A nanobody against a bacterial DUF1858 domain-containing protein

The starting nanobody meets its target, a bacterial DUF1858 domain-containing protein, with all three CDR loops and part of its framework. Every structure and binding effect described here is computed rather than measured.

Starting nanobody: QVQLQESGGGLVQAGGSLRLSCAASGRIRRILYMGWFRQAPGKEREFVATISWEDGYTYYTDSVKGRFTISRDNAKNTVYLQMNSLKPDDTAVYYCAANARDDDYYDDLYADVYWGQGTQVTVSS

Target: MTETKTTFHKDMIIGEVLKLRPEAERVIEKYFGTGCFTCPGMKMESISFGALMHGVDPEAIVKELNELP

This is the structural model for those sequences.
């Protein structure tokens, strides 16, 4: 039986994701670019909203986040 | 629920200007971002512009930089899009979007995306 609850969800605020798992930083950088961490406010948006802005699939981001050790 | 109401769309000649407004109402705990997306017939919806609510930083898709200006009025929970030098390629339904919380969830972990119903912008050549 597969665990149906993920650690991360697309509607989570990016700053809260990073607080829970600092390693998530490199996944976020991969999809949004390293410049995003110097922008005020990036950590205050949800993964889903950031994905909409960047034209990327939020499910791909969440899948990779949930694969972190 | 957070409700978004757009206004200001219409028909304009190329080179003209329009100003869109979008007011957020309902049970708003906190707005994180508001912005604009657009969808032309037969195309995917695309990002146009967004503004971070607390800090006021703006982000634009490349095709509108220098022509469109996003702004906000925090007291009215309203975002604006000033569209100048309009081109026929700007013709689309413009959707307001908000990244916001409508309740104090049991923690500050989540924010949802809310959408308006859209306002038509038509730029004639």
């Amino acid at each position: 039986m597969t665990e149906t609850k993920t650690t991360f969800h697309k509607d989570m605020i990016i700053g809260e994701v990073l607080k829970l798992r600092p390693e998530a930083e490199r996944v976020i950088e991969k999809y949004f670019g390293t410049g995003c961490f110097t922008c005020p406010g990036m950590k205050m948006e949800s993964i889903s909203f950031g994905a909409l802005m960047h034209g990327v699939d939020p499910e791909a981001i969440v899948k990779e986040l949930n694969e972190l050790p | 629920q957070v409700q978004l109401q757009e206004s200001g769309g219409g028909l304009v000649q190329a080179g003209g200007s329009l100003r869109l407004s979008c007011a957020a109402s309902g049970r708003i705990r906190r707005i994180l971002y508001m912005g604009w997306f657009r969808q032309a017939p037969g195309k995917e919806r695309e990002f146009v512009a967004t503004i971070s609510w607390e800090d006021g930083y703006t982000y634009y898709t490349d095709s509108v930089k220098g022509r469109f200006t996003i702004s906000r009025d925090n007291a009215k929970n309203t975002v604006y899009l000033q569209m100048n030098s309009l081109k026929p390629d700007d013709t689309a339904v413009y959707y307001c979007a908000a990244n916001a919380r409508d309740d104090d969830y049991y923690d500050d972990l989540y924010a949802d995306v809310y959408w308006g119903q859209g306002t038509q912008v038509t730029v004639s050549s």

Numbering is sequential along each chain, with no antibody scheme. In CDR3, Leu109 and Ala111 pair with the backbone of target Ile13 and Asp11, while Asn99 hydrogen-bonds to target Ser46. Nanobody Tyr33, Phe37, Phe47, Thr50, Val113 and Trp115 cover a hydrophobic helical patch formed by target Phe49, Leu52 and Met53. Each candidate is made from and compared with the incumbent, the best design so far, and all mutations are in the nanobody.

What does L32F/L109Y do, given that Leu32 rests on target Ile13, and Leu109 adds contacts with target Met12 and Glu16 to its backbone bond? The candidate scores far below the incumbent. It has no reliable pose, so crowding by either ring is only a guess.

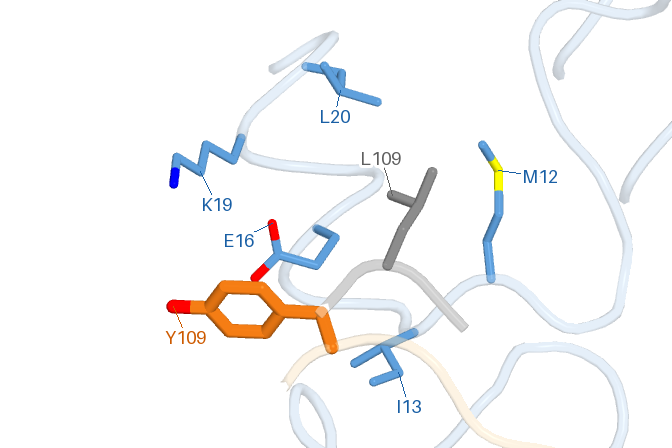
L109Y on the earlier pose near target Met12, Ile13 and Glu16, with the old side chain gray, the new one orange and target residues blue. Each close-up shows one of several predicted models, with close polar atoms joined by dashes; some don't hold up in repeat predictions, and the text doesn't count them.

Asn99 hydrogen-bonds to the backbone and side chain of target Ser46 and touches target Phe49. How does N99T fare? It is predicted to destabilize the complex greatly. The nanobody can no longer be placed with confidence, perhaps because the shorter, branched threonine cannot reproduce the amide's bonds.

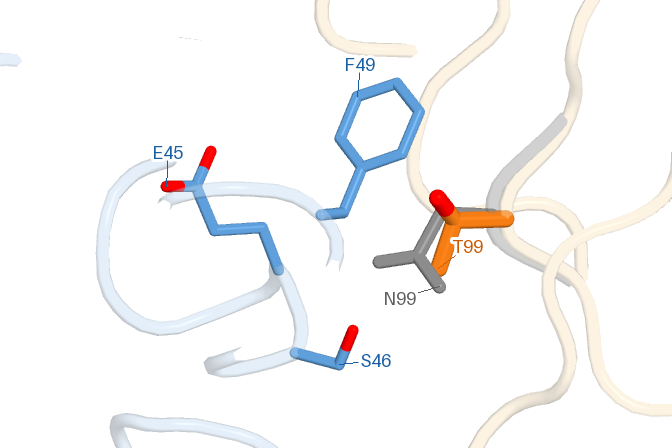
N99T on the earlier pose, with target Glu45, Ser46 and Phe49.

Asp112 lies near target Asp11. What follows from D112S? The modelled interface improves, making this the incumbent. Ser112 only grazes target Asp11, and nanobody Val113 gains contact with target Ser48. Relief of repulsion between neighbouring carboxylates is the likely reason.

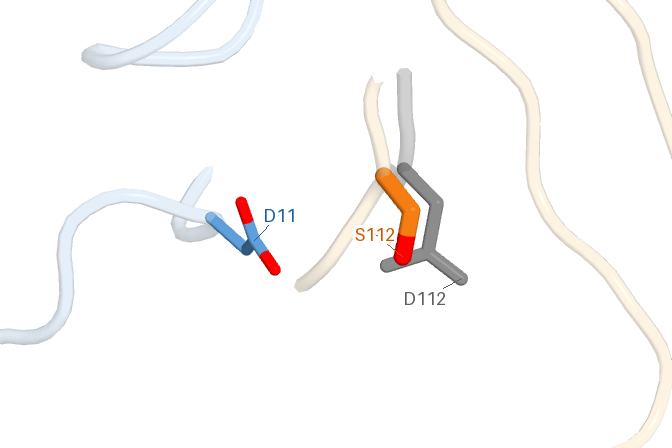
D112S beside target Asp11.

What about R30S/L109R, where Arg30 in CDR1 has no lasting target contact and Leu109 meets target Ile13 and Glu16? The pair is predicted to boost binding and is carried forward. Ser30 remains unengaged, and Arg109 keeps leucine's contacts, while nanobody Tyr105 now lies against target Asp11. A positive charge near target Glu16 might help, but no salt bridge appears and neither mutation can be credited alone.

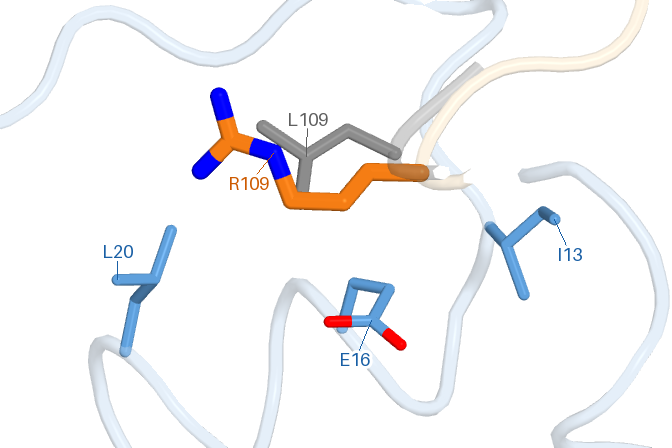
L109R with target Ile13, Glu16 and Leu20.

Thr50 in CDR2 touches target Met53, while Arg109 bonds to target Ile13 and leans on Glu16. What does T50F/R109Y bring? The modelled interface deteriorates sharply. Those contacts persist and so do not explain the loss, though either ring may be too bulky.

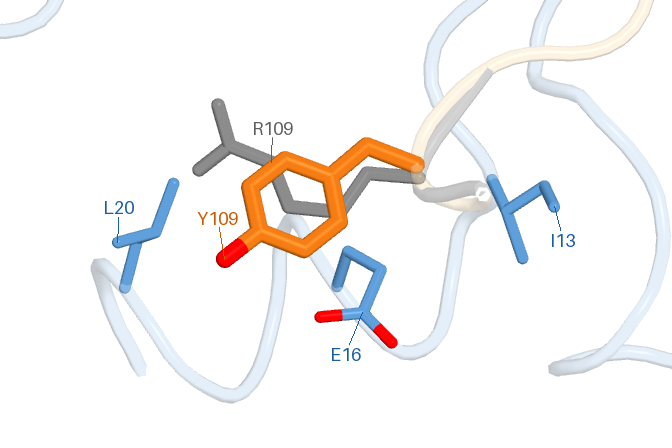
R109Y with target Ile13, Glu16 and Leu20.

How does Y105W/R109K compare, when Tyr105 in CDR3 touches and hydrogen-bonds to target Asp11, and Arg109 meets target Ile13 and Glu16? It scores about level, and the incumbent stays. Both replacements preserve these contacts, and Trp105 also reaches target His9, apparently to little effect.

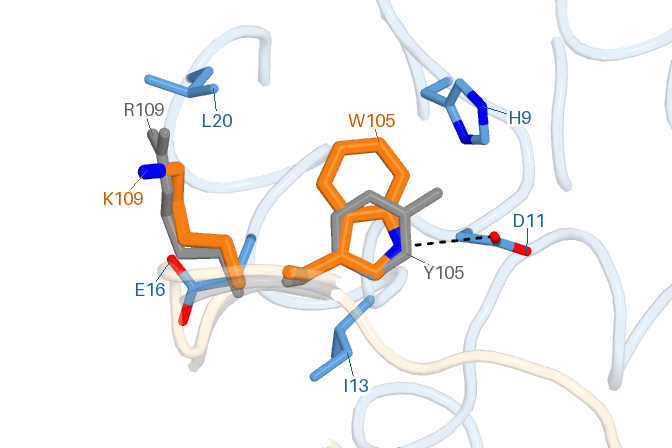
Y105W/R109K with target His9, Asp11, Ile13 and Glu16.

Glu54 in CDR2 has no persistent partner on the target. What does E54D do? Predicted binding is essentially unchanged, and the mutation is not kept. Asp54 also finds no partner, so shortening this acid probably matters little.

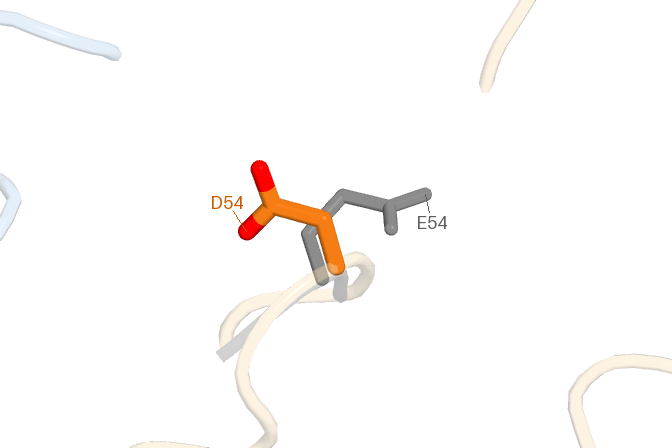
E54D, with no target residue close enough to draw.

What happens when T50L alters the threonine resting on target Met53? The candidate scores below the incumbent. Leu50 still touches that methionine, which suggests that a larger, greasier side chain fits less well even beside a hydrophobic partner.

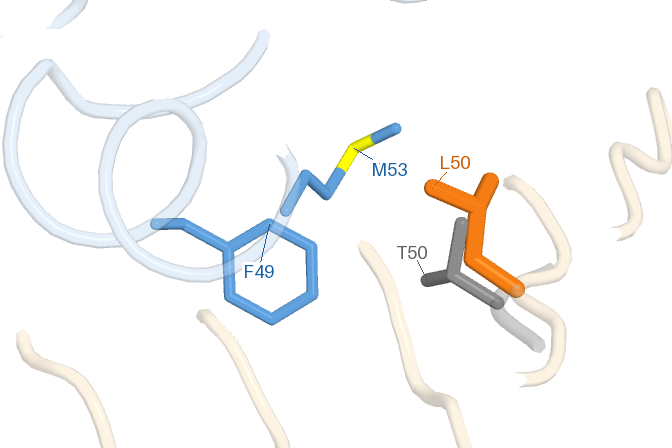
T50L with target Phe49 and Met53.

Tyr110 lies across target His9, Asp11 and Met12, and Val113 against target Ser48, Phe49 and Leu52. What comes of Y110L/V113L? It is predicted to diminish binding greatly. Leu110 loses target His9 and Leu113 loses target Ser48. Leucine may match neither the broad ring nor the compact valine, although the effects cannot be separated.

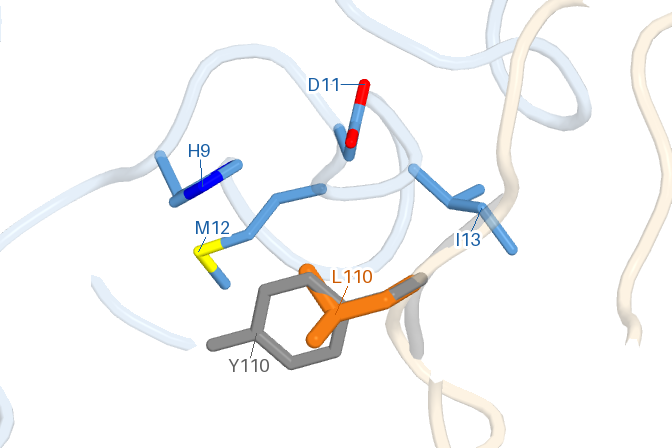
Y110L with target His9, Asp11, Met12 and Ile13.

Tyr33 in CDR1 hydrogen-bonds to the backbone of target Gly41 and touches target Met44, Glu45 and Phe49, while Tyr105 bonds to target Asp11. Where does Y33I/Y105T land? It scores above the incumbent and replaces it. Ile33 retains only target Phe49, Thr105 has no steady contact, and nanobody Leu32 eases off target Ile13. Lost contacts do not explain a gain, but the tyrosines' hydrogen bonds appear dispensable.

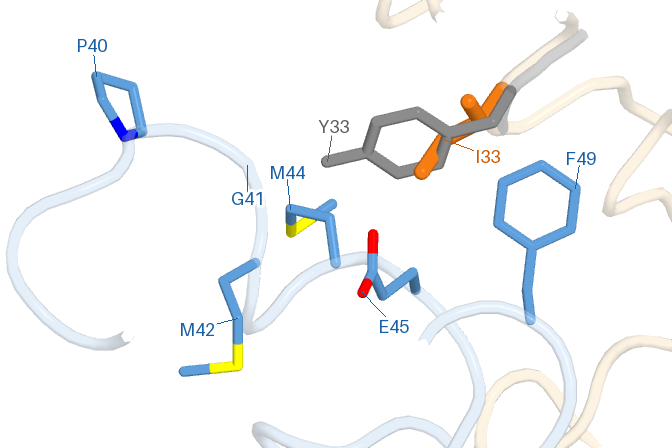
Y33I with target Gly41, Met44, Glu45 and Phe49.

What if Y110P replaces the ring covering target His9, Asp11 and Met12? This is predicted to destabilize the complex severely, and no dependable pose emerges. Proline removes the aromatic surface and may distort the neighbouring backbone that pairs with the target.

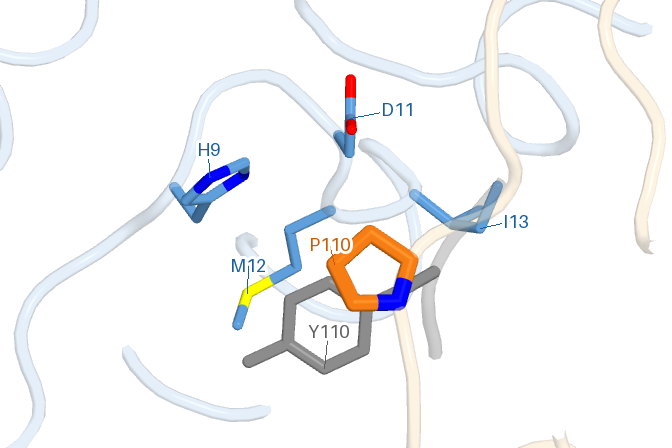
Y110P on the earlier pose, with target His9, Asp11 and Met12.

Arg109 meets target Ile13 and Glu16, and Ser112 brushes target Asp11. How does R109I/S112T fare? The modelled interface holds steady, leaving the incumbent in place. The contacts are unchanged, suggesting that position 109 does not require a positive charge.

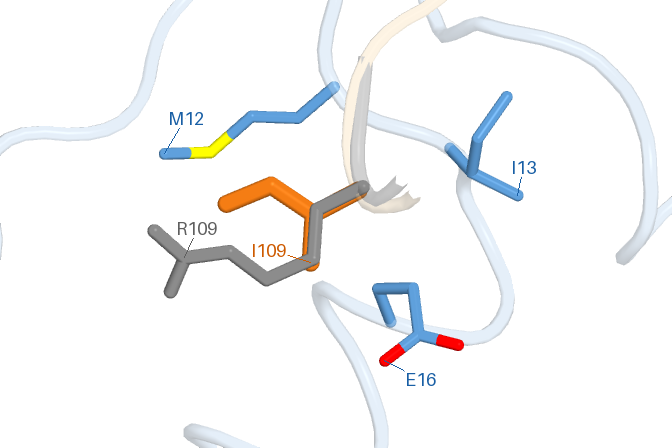
R109I with target Met12, Ile13 and Glu16.

Ile33 and Asn99 both touch target Phe49, and Asn99 bonds to target Ser46. What does I33R/N99H do? It scores far below the incumbent, with its placement uncertain. A charge beside the phenyl ring, loss of the amide, or both could be responsible.

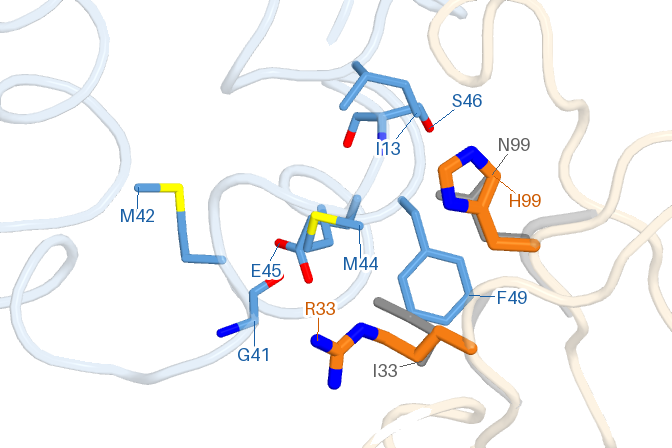
I33R/N99H on the earlier pose, with target Glu45, Ser46 and Phe49.

What of R109I/S112H, again changing the arginine on target Ile13 and Glu16 and the serine near target Asp11? Predicted binding stays about the same, so the incumbent remains. Ile109 keeps arginine's contacts, and His112 touches and hydrogen-bonds to target Asp11. That bond may merely replace one with water.

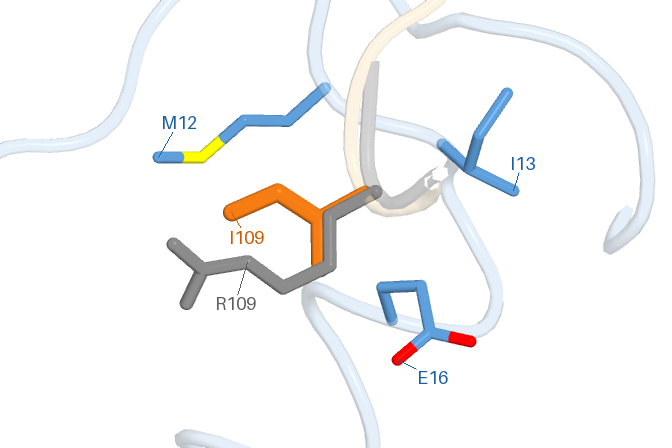
R109I beside target Met12, Ile13 and Glu16.

Ser112 only skims target Asp11. What is the effect of S112A? The candidate roughly ties and is not adopted. Ala112 sits just as lightly, and nanobody Tyr59 gains contact with target Cys39. Serine's advantage over aspartate thus seems to come from losing the charge rather than adding a hydroxyl.

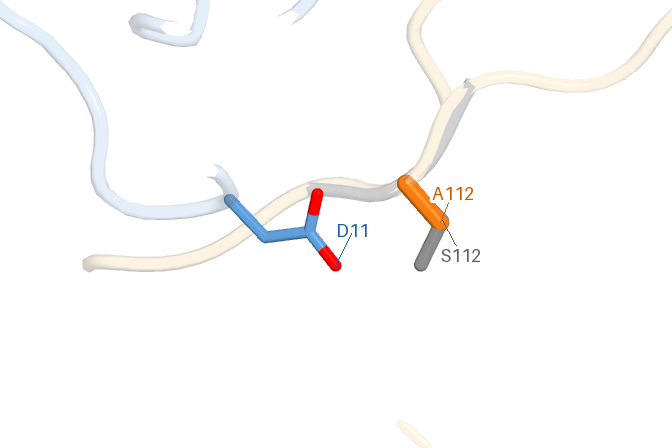
S112A beside target Asp11.

Leu32 now grazes target Ile13 and Met44, while Asn99 engages target Ser46 and Phe49. What follows from L32R/N99A? The pair is predicted to diminish binding steeply and yields no trustworthy pose. Alanine cannot make the amide's hydrogen bonds, a plausible cause, though Arg32 may contribute.

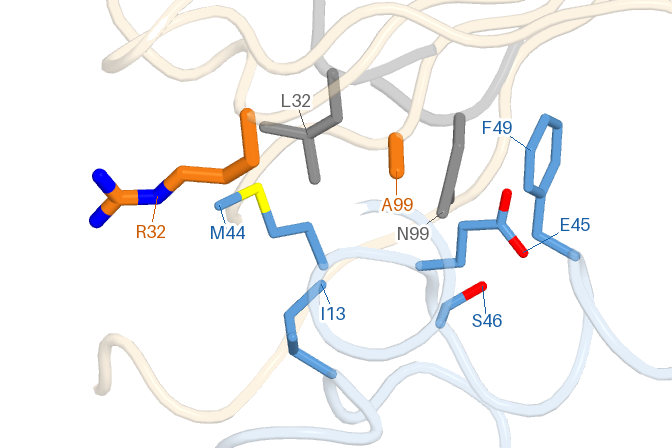
L32R/N99A on the earlier pose, with target Ile13, Met44, Ser46 and Phe49.

Thr50 now contacts target Phe49 and Met53, and Ala111 pairs with the backbone of target Asp11. How does T50H/A111H compare? The modelled interface deteriorates greatly. His50 loses target Phe49, while His111 keeps the backbone bond. Nanobody Leu32 regains target Ile13 and nanobody Ser112 bonds to target Asp11, without compensating. Bulk at position 50 is again suspect, but His111 may share the blame.

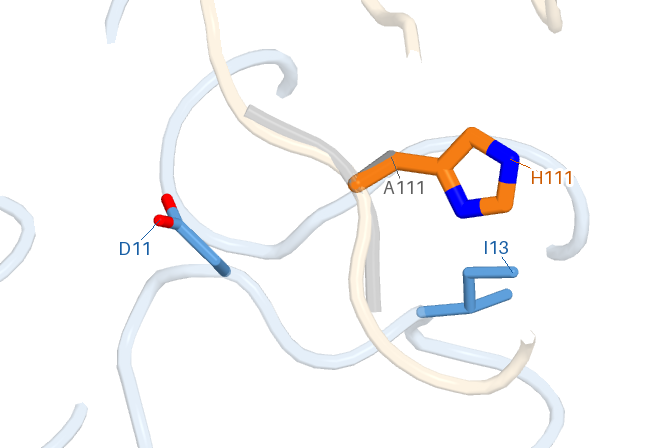
A111H with target Asp11 and Ile13.

What does R109K do alone, where arginine bonds to target Ile13 and rests on Glu16? It scores on a par with the incumbent, which stays. Lys109 keeps both contacts, and nanobody Tyr59 picks up target Cys39. The hydrogen bond uses only backbone atoms, which probably explains the tolerance.

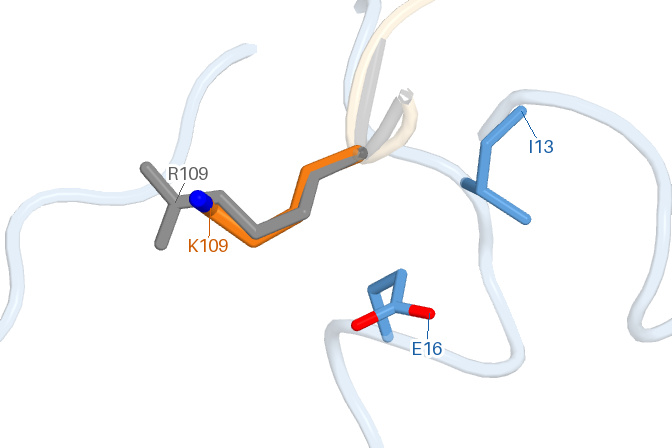
R109K with target Ile13 and Glu16.

The best design overall carries R30S/Y33I/Y105T/L109R/D112S, scores far above the start and has a confidently predicted interface.

Its sequence is: QVQLQESGGGLVQAGGSLRLSCAASGRIRSILIMGWFRQAPGKEREFVATISWEDGYTYYTDSVKGRFTISRDNAKNTVYLQMNSLKPDDTAVYYCAANARDDDTYDDRYASVYWGQGTQVTVSS

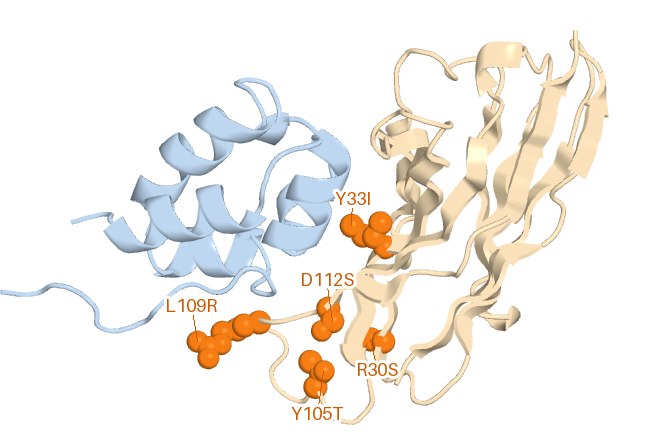
The final complex, with the target pale blue, the nanobody pale orange and side chains that differ from the start as orange spheres.

Against this target, the predictions favor a CDR3 whose positions 109 and 111 pair with the backbone of target Ile13 and Asp11, with Tyr110 between them covering target His9 and Met12. Arginine, lysine or isoleucine serves at 109, and a neutral residue suits 112. They also favor Asn99 for hydrogen bonding to target Ser46. The hydrophobic patch around target Phe49, Leu52 and Met53 is best met by the nanobody's compact Ile33, Thr50 and Val113, alongside its aromatic Phe37, Phe47, Tyr59 and Trp115, which no candidate varies.

The predictions argue against aspartate at 112, larger residues at 50, and replacing Asn99 or Tyr110. Tyrosine at 109, arginine at 32 or 33 and leucine at 113 also warrant caution, although each appears only alongside another mutation.